# Nanobody variants against an AraC-type sugar-binding domain

The binder covers a patch of strands and loops, edged by a helix, on a Chloroflexota protein containing an AraC-type arabinose-binding/dimerisation domain. The surface mixes acidic loops with aromatic and aliphatic side chains. The binder is a 119-residue nanobody.

Target sequence: MRIERADPTADKGWHAGPWNSNLTISVGYANEGVDDPHVHKRITEIYLVARGTSEMRVEQETVTLEAGDMIIIDPGEAHTFLSSSPEYFHFVVHVPGLSADEAHAERSSVSRSRLGLR

Starting nanobody: QVQLQESGGGLVQPGGSLRLSCAASGFDFSYYRMYWVRQAPEKGLEWVSTIRSDGSKIYYKDSVKGRFTVSRDNAKNTLYLQMNSLKPEDAAQYYCAREYSYWDDYYYRGQGTQVTVSS

A model of the two together, with the target as the first chain:
């Protein structure tokens, strides 16, 4: 048995992945719905909202997520967060789980205009 | 590009006060959680305070709680640290910081501002 506890003083962090466990996925968390606009070449991202609400932009679509909601972002879908409530908290799952170097190599920043944002 | 510029450091006596400022540019300041961290000579970075993007959640390292107050003015893209009742152990280079990814909470930092507490 293993317990991982979120750090409320940080934006986000990783609980577990291939670097510190036998998992083939990575599991992280966030205390705020915030990210630079980006796209993954290999990773499927799964967001699991545990508390509060957020607003995401995925390509040209804006969606609102509430506690209990899950969204799956396929490789090649550019996305970012637009807002989140003060009590917001989510888990994120990367499939597959990659090391830091591998994750950085497959992730690309995108412009806000790619998402139809100013 | 992300730019952060700290200011307001100086030399004070124990028990004195300083107010640090951090001017932010090159990104939407009001969107990001911000941090104050510090580094004493020959030591690693030490977390001091965190403030949520809208100011609704604030956290302090235990040793500074009650003496330091973090705040932000999103209209001016500025982060502040009011430091009261300063102690010799508070002497350090102070940085404001913004995270980059799940891997590095303090990736973006300015040049820092020096706080010196003389006995």
């Amino acid at each position: 048995m293993r317990i991982e506890r979120a750090d409320p003083t940080a934006d986000k962090g990783w609980h577990a992945g291939p670097w510190n466990s036998n998992l083939t996925i990575s599991v992280g968390y966030a205390n705020e719905g915030v990210d630079d606009p980006h796209v993954h070449k290999r990773i499927t991202e799964i967001y699991l909202v545990a508390r509060g609400t957020s607003e995401m932009r995925v390509e040209q679509e804006t969606v609102t997520l509430e506690a209990g909601d899950m969204i799956i972002i396929d490789p090649g879908e550019a996305h970012t967060f637009l807002s989140s409530s003060p009590e917001y908290f989510h888990f994120v799952v990367h499939v597959p789980g990659l090391s830091a170097d591998e994750a950085h190599a497959e992730r690309s920043s995108v412009s806000r205009s790619r998402l139809g944002l100013r | 590009q992300v730019q952060l510029q700290e200011s307001g450091g100086g030399l004070v006596q124990p028990g004195g006060s300083l107010r640090l400022s951090c001017a932010a540019s090159g990104f939407d300041f009001s969107y990001y959680r911000m941090y104050w961290v510090r580094q004493a000579p020959e030591k690693g970075l030490e977390w001091v305070s965190t403030i949520r993007s809208d100011g609704s959640k604030i956290y302090y390292k235990d040793s500074v709680k009650g003496r330091f107050t973090v705040s932000r003015d999103n209209a001016k893209n500025t982060l502040y640290l009011q430091m009261n009742s300063l102690k010799p152990e508070d002497a350090a280079q102070y940085y404001c910081a913004r995270e980059y990814s799940y891997w590095d909470d303090y990736y973006y930092r300015g040049q820092g501002t020096q706080v010196t507490v003389s006995s």

All structures and outcomes here are computed predictions, and none comes from an experiment. Residues are numbered sequentially along each chain, without an antibody scheme. Every change is made to the nanobody and judged against the working design, the highest-ranked sequence up to that point.

## 1. R33→N and Y102→W

With R33→N in CDR1 and Y102→W in CDR3, predicted affinity falls sharply. R33 forms a salt bridge with target E32, while Y102 lies against target K12, G13, W14 and V92 and hydrogen-bonds to H90. The variant has no reliable placement. Losing either the charge or the hydroxyl could matter, and the start remains the working design.

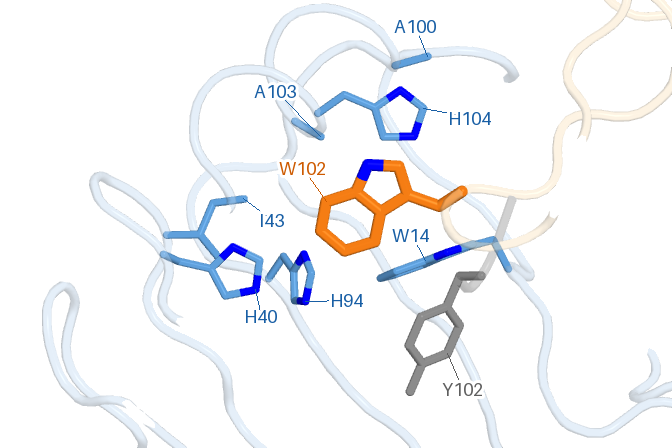
Y102→W near target W14, H94 and H104, with the old side chain gray, the new one orange and target residues blue. Dashes in these pictures mark polar contacts in a single prediction; the text follows the consensus of the predictions, so the two can differ.

## 2. R52→K and Y102→V

Pairing R52→K in CDR2 with Y102→V ranks far lower. R52 rests on target E32 and P86 and hydrogen-bonds to S84 and the S85 backbone. Lysine keeps the charge but offers fewer hydrogen-bond donors, and valine is much smaller than tyrosine. Either could be responsible, but the binding geometry is too uncertain to tell.

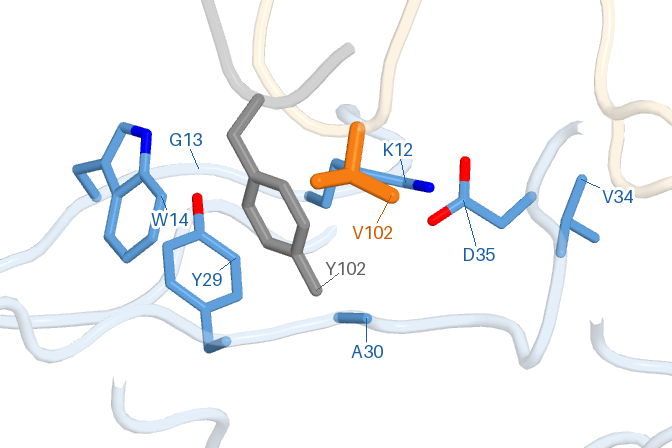
Y102→V, overlaid on the working design's pose, near target K12, G13 and W14.

## 3. Y35→H and Y59→S

Y35→H in CDR1 and Y59→S in CDR2 are predicted to weaken binding greatly. Both tyrosines meet the same target loop, Y35 at A10 and the D11 backbone, and Y59 at P8 and T9. Smaller side chains may leave this loop poorly covered, although no dependable complex emerges to show it.

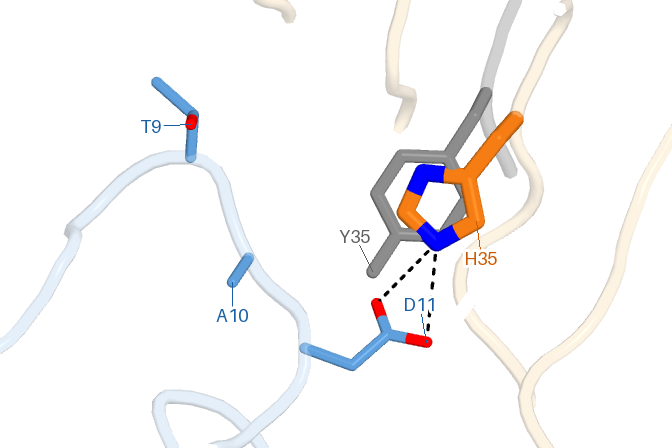
Y35→H beside target T9, A10 and D11.

## 4. T50→N and R52→Y

Predicted affinity is far lower with T50→N and R52→Y, both in CDR2. T50 sits against target T9 and hydrogen-bonds to its backbone. Asparagine lacks threonine's methyl group, and tyrosine removes a positive charge near target E32. These are only possible causes, since the variant's position is unresolved.

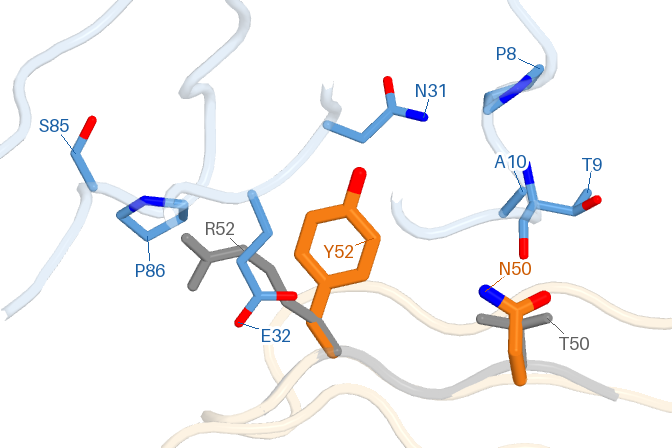
T50→N and R52→Y, superposed on the working design's pose, near target T9, E32 and P86.

## 5. Y31→R and E99→R

With Y31→R in CDR1 and E99→R in CDR3, predicted affinity rises. E99 pairs with target K12 but sits close to the like-charged D11. R99 instead forms a salt bridge with D11 and hydrogen-bonds to the K12 backbone. R31 gives up packing against target V34 and F81, bonds to the F81 and L82 backbones, and approaches the positive target R112.

Elsewhere, binder Y35 gains a hydrogen bond to target D11, and binder Y106 meets target H104. Better charge matching at position 99 is a plausible explanation, though neither change is tested alone. Both enter the working design.

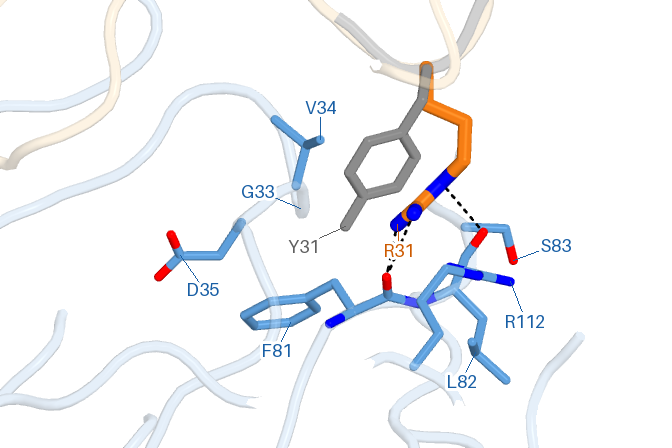
Y31→R among target V34, F81, L82 and R112.

## 6. R31→I and R33→A

The CDR1 changes R31→I and R33→A are predicted to strengthen binding. I31 trades arginine's backbone hydrogen bonds for nonpolar contact with target V34. A33 still touches target D11 but loses the salt bridge to E32 and the bonds to the P8 and A10 backbones. Binder R52 shifts from target S85 and P86 toward N31.

Removing repulsion near target R112, or giving R52 more room, may outweigh the lost polar contacts. Both changes are carried forward.

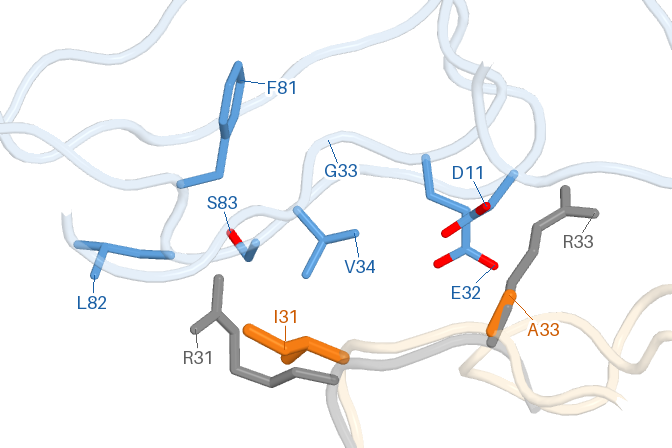
R31→I and R33→A with target D11, E32, V34 and L82.

## 7. Y32→R

Y32→R in CDR1 ranks lower. Y32 lies against target V34 and hydrogen-bonds to the D36 side chain and the D35 and D36 backbones. Arginine keeps the V34 contact and forms a salt bridge with D36, but brings its charge close to target K12. That repulsion and the lost backbone bonds probably cost more than the salt bridge returns.

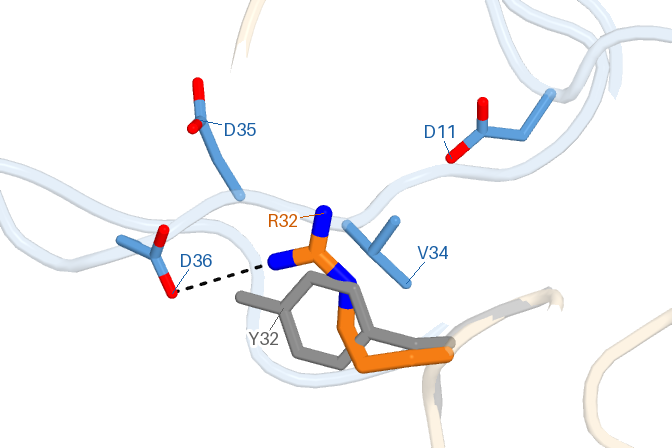
Y32→R beside target V34, D35 and D36.

## 8. R98→W and Y108→E

Predicted affinity falls steeply with R98→W and Y108→E in CDR3. R98 forms a salt bridge with target D36, which Y108 only grazes. Neither replacement holds a lasting contact, and binder Y32 loses its bond to the target D35 backbone. Removing a positive charge and adding a negative one likely suits this acidic loop poorly.

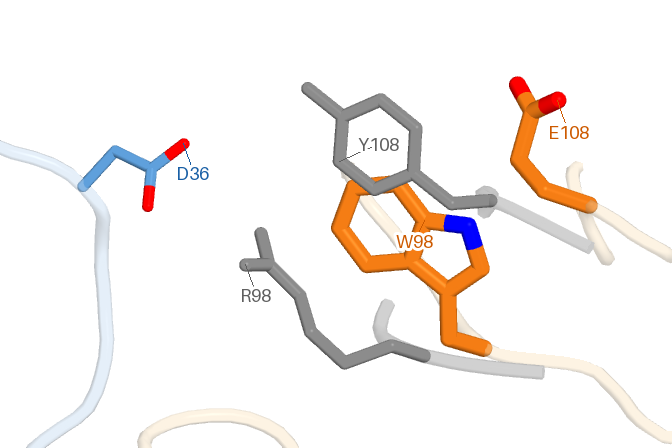
R98→W and Y108→E near target D36.

## 9. I31→L and D54→T

With I31→L in CDR1 and D54→T in CDR2, predicted affinity is lower. Isoleucine's packing against target V34 gives way to glancing contacts with E32, V34, F81 and L82. D54 only brushes target P86, and threonine has no consistent partner. These small differences do not show which change is responsible.

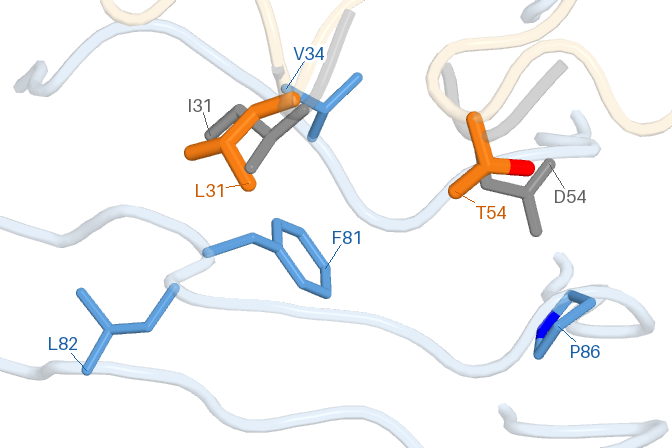
I31→L and D54→T with target V34, L82 and P86.

## 10. Y35→A

Y35→A is predicted to weaken binding severely. The tyrosine covers target A10 and D11 and hydrogen-bonds to both the backbone and side chain of D11. Alanine keeps none of this, and binder A33 also loses contact with D11. This single change shows that Y35 matters, probably through both its ring and its hydroxyl.

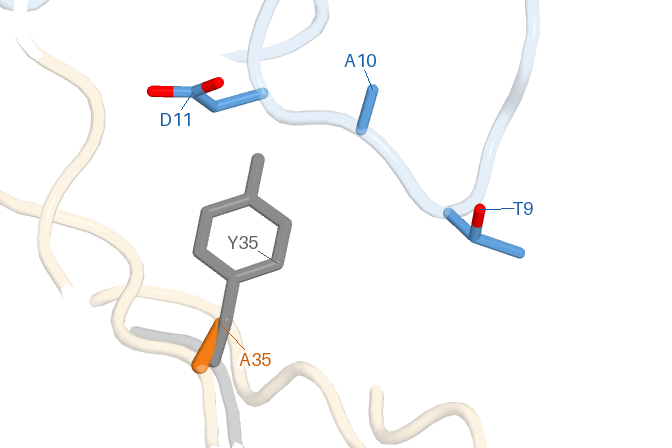
Y35→A next to target T9, A10 and D11.

## 11. W103→Y and Y106→F

The CDR3 changes W103→Y and Y106→F leave predicted affinity about the same. Y103 retains tryptophan's contacts with target W14, W19, S99 and A100 and adds a hydrogen bond to the L98 backbone. F106 loses touch with target H104, which binder Y100 now meets. The gains and losses may cancel, and neither change is kept.

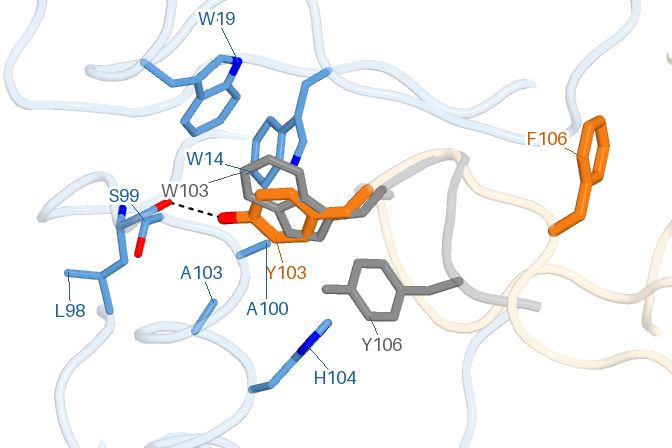
W103→Y and Y106→F among target W14, W19, L98 and H104.

## 12. S53→G and Y106→S

Combining S53→G in CDR2 with Y106→S ranks lower. S53 hydrogen-bonds to target E32 through its backbone and side chain, whereas glycine makes only marginal contact. S106 gives up tyrosine's packing against target H104. Either loss could contribute, as could glycine's added flexibility.

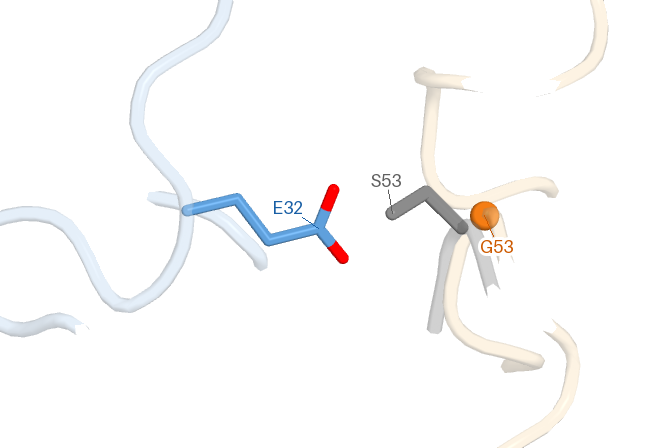
S53→G beside target E32.

## 13. I31→A and R52→L

After I31→A and R52→L, predicted affinity is much lower. In the working design, I31 touches target V34, and R52 lies along target N31 and E32, pairing with the latter's charge. Alanine shortens the first side chain and leucine neutralises the second. Both are plausible costs, but the variant cannot be placed with confidence.

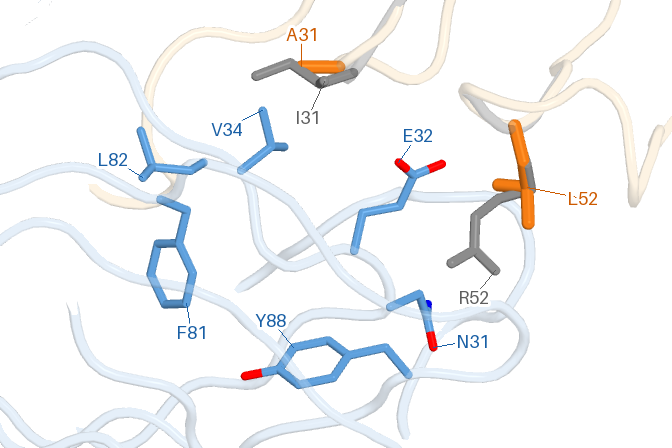
I31→A and R52→L, overlaid on the working design's pose, near target N31, E32 and V34.

## 14. Y106→D

Predicted affinity rises with Y106→D in CDR3. Where tyrosine rests against target H104, aspartate hydrogen-bonds to it, and binder R99 gains packing against target D11. A carboxylate is a good acceptor for a histidine NH, which may suit this helix better than a ring does. D106 joins the working design.

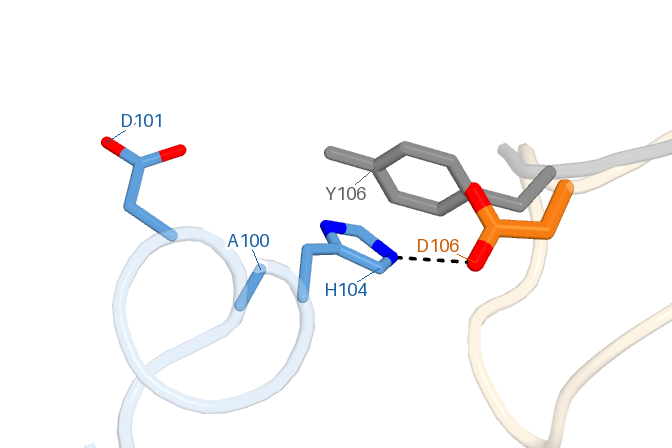
Y106→D near target A100, D101 and H104.

## 15. I31→L

On its own, I31→L ranks about level with the working design. Leucine only skims target E32, V34 and L82, so isoleucine's closer fit against V34 seems dispensable. This hints that D54→T causes the fall in design 9, although the backgrounds differ at position 106. I31 stays.

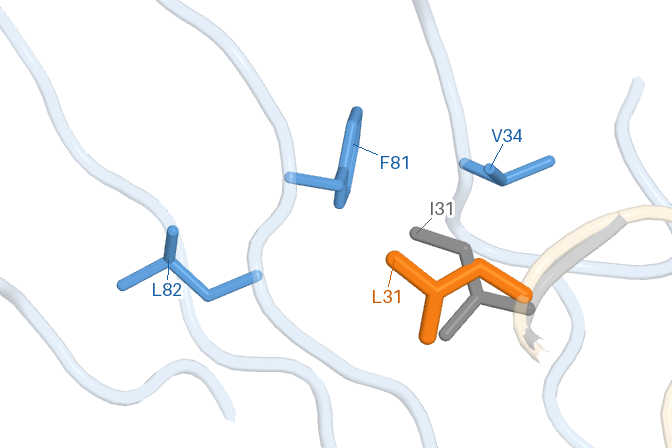
I31→L beside target V34, F81 and L82.

## 16. A33→R and R99→L

Together, A33→R and R99→L are predicted to weaken binding greatly. R33 recovers its salt bridge with target E32 and its bonds to the P8 and A10 backbones, while binder R52 leaves target P8 and N31 for S85 and P86. L99 still touches target D11 but lacks a complementary charge and the bond to the K12 backbone. The cost may lie there, in competition between R33 and R52, or in both.

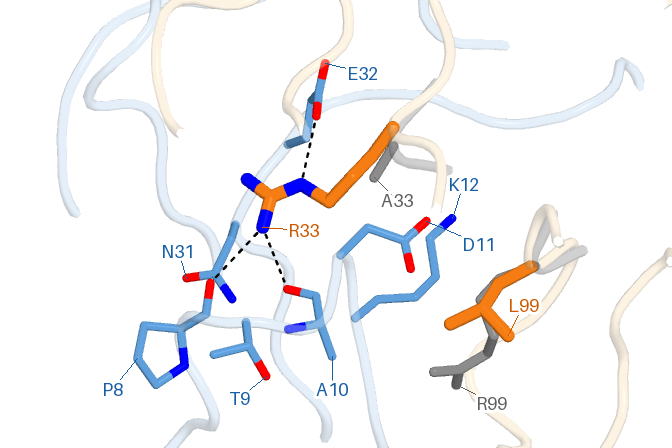
A33→R and R99→L with target P8, D11, K12 and E32.

## 17. R98→D and D106→F

R98→D with D106→F ranks far lower. The first change replaces the partner of target D36 with a like charge, and the second removes the hydrogen bond to target H104. No trustworthy pose results, so repulsion is an inference, though design 8 also fares badly without R98.

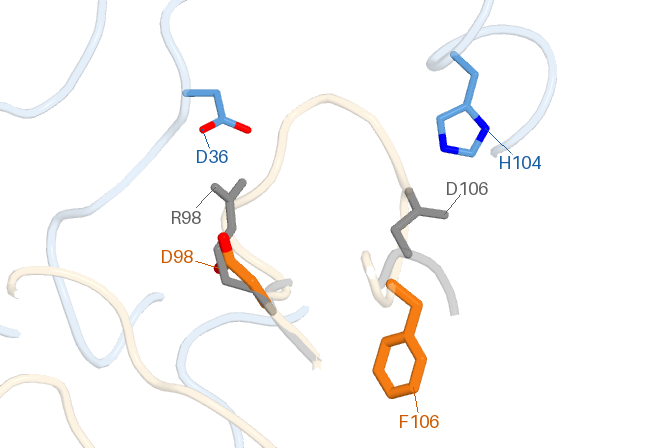
R98→D and D106→F, superposed on the working design's pose, near target D36 and H104.

## 18. R52→I and D106→Y

With R52→I and D106→Y, predicted affinity falls a long way. Isoleucine cannot reproduce arginine's hydrogen bond to the target P8 backbone, and tyrosine undoes design 14's change beside target H104. The binding mode becomes uncertain. Since earlier designs dock with Y106, R52→I is the likelier cause of that uncertainty.

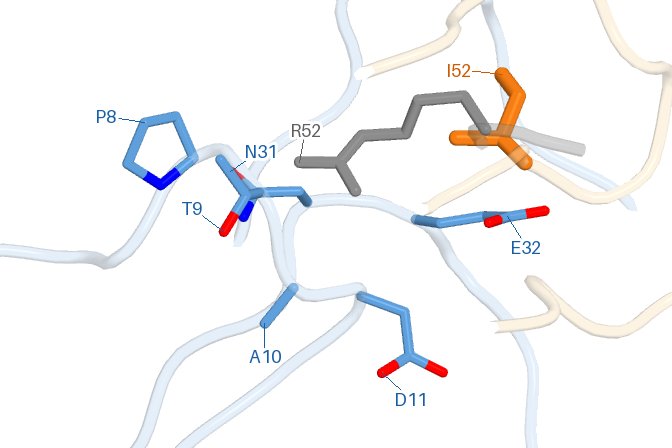
R52→I near target P8, N31 and E32.

## The final design

Design 14 is the best overall, with predicted affinity far higher than the start and a confidently modelled interface. It carries Y31→I, R33→A, E99→R and Y106→D.

Final nanobody: QVQLQESGGGLVQPGGSLRLSCAASGFDFSIYAMYWVRQAPEKGLEWVSTIRSDGSKIYYKDSVKGRFTVSRDNAKNTLYLQMNSLKPEDAAQYYCARRYSYWDDDYYRGQGTQVTVSS

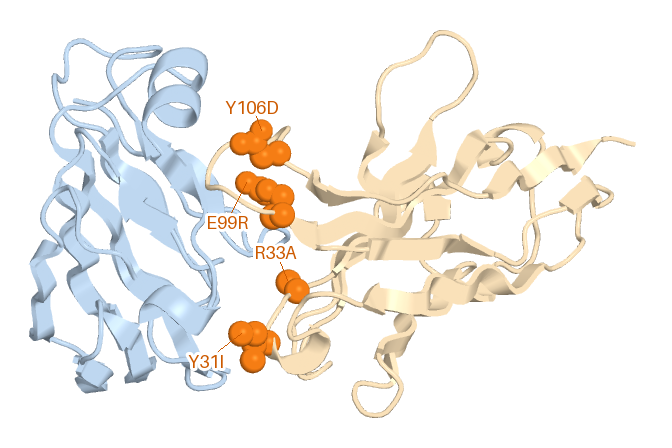
The final complex, with the target pale blue, the binder pale orange and side chains that differ from the start as orange spheres.

## What this target wants from a binder

The predictions favor arginines at binder positions 52, 98 and 99, facing target E32, D36 and D11 respectively, though this evidence comes from paired changes. Single changes support tyrosines at 32 and 35, which combine packing with hydrogen bonds to the acidic loops, and aspartate at 106, opposite target H104.

Binder Y102 and W103 cover the surface around target W14, and tyrosine also appears acceptable at 103. Binder W47, T50 and Y59 hold the loop around target T9, while binder S53 bonds to target E32. Isoleucine or leucine at 31, together with a small residue at 33, ranks well.

The predictions argue against shrinking Y35, replacing R52 even with lysine, or placing acidic side chains near target D11 and D36. Positive charge also needs careful placement: arginine at 32 gains a salt bridge but sits near target K12 and ranks lower.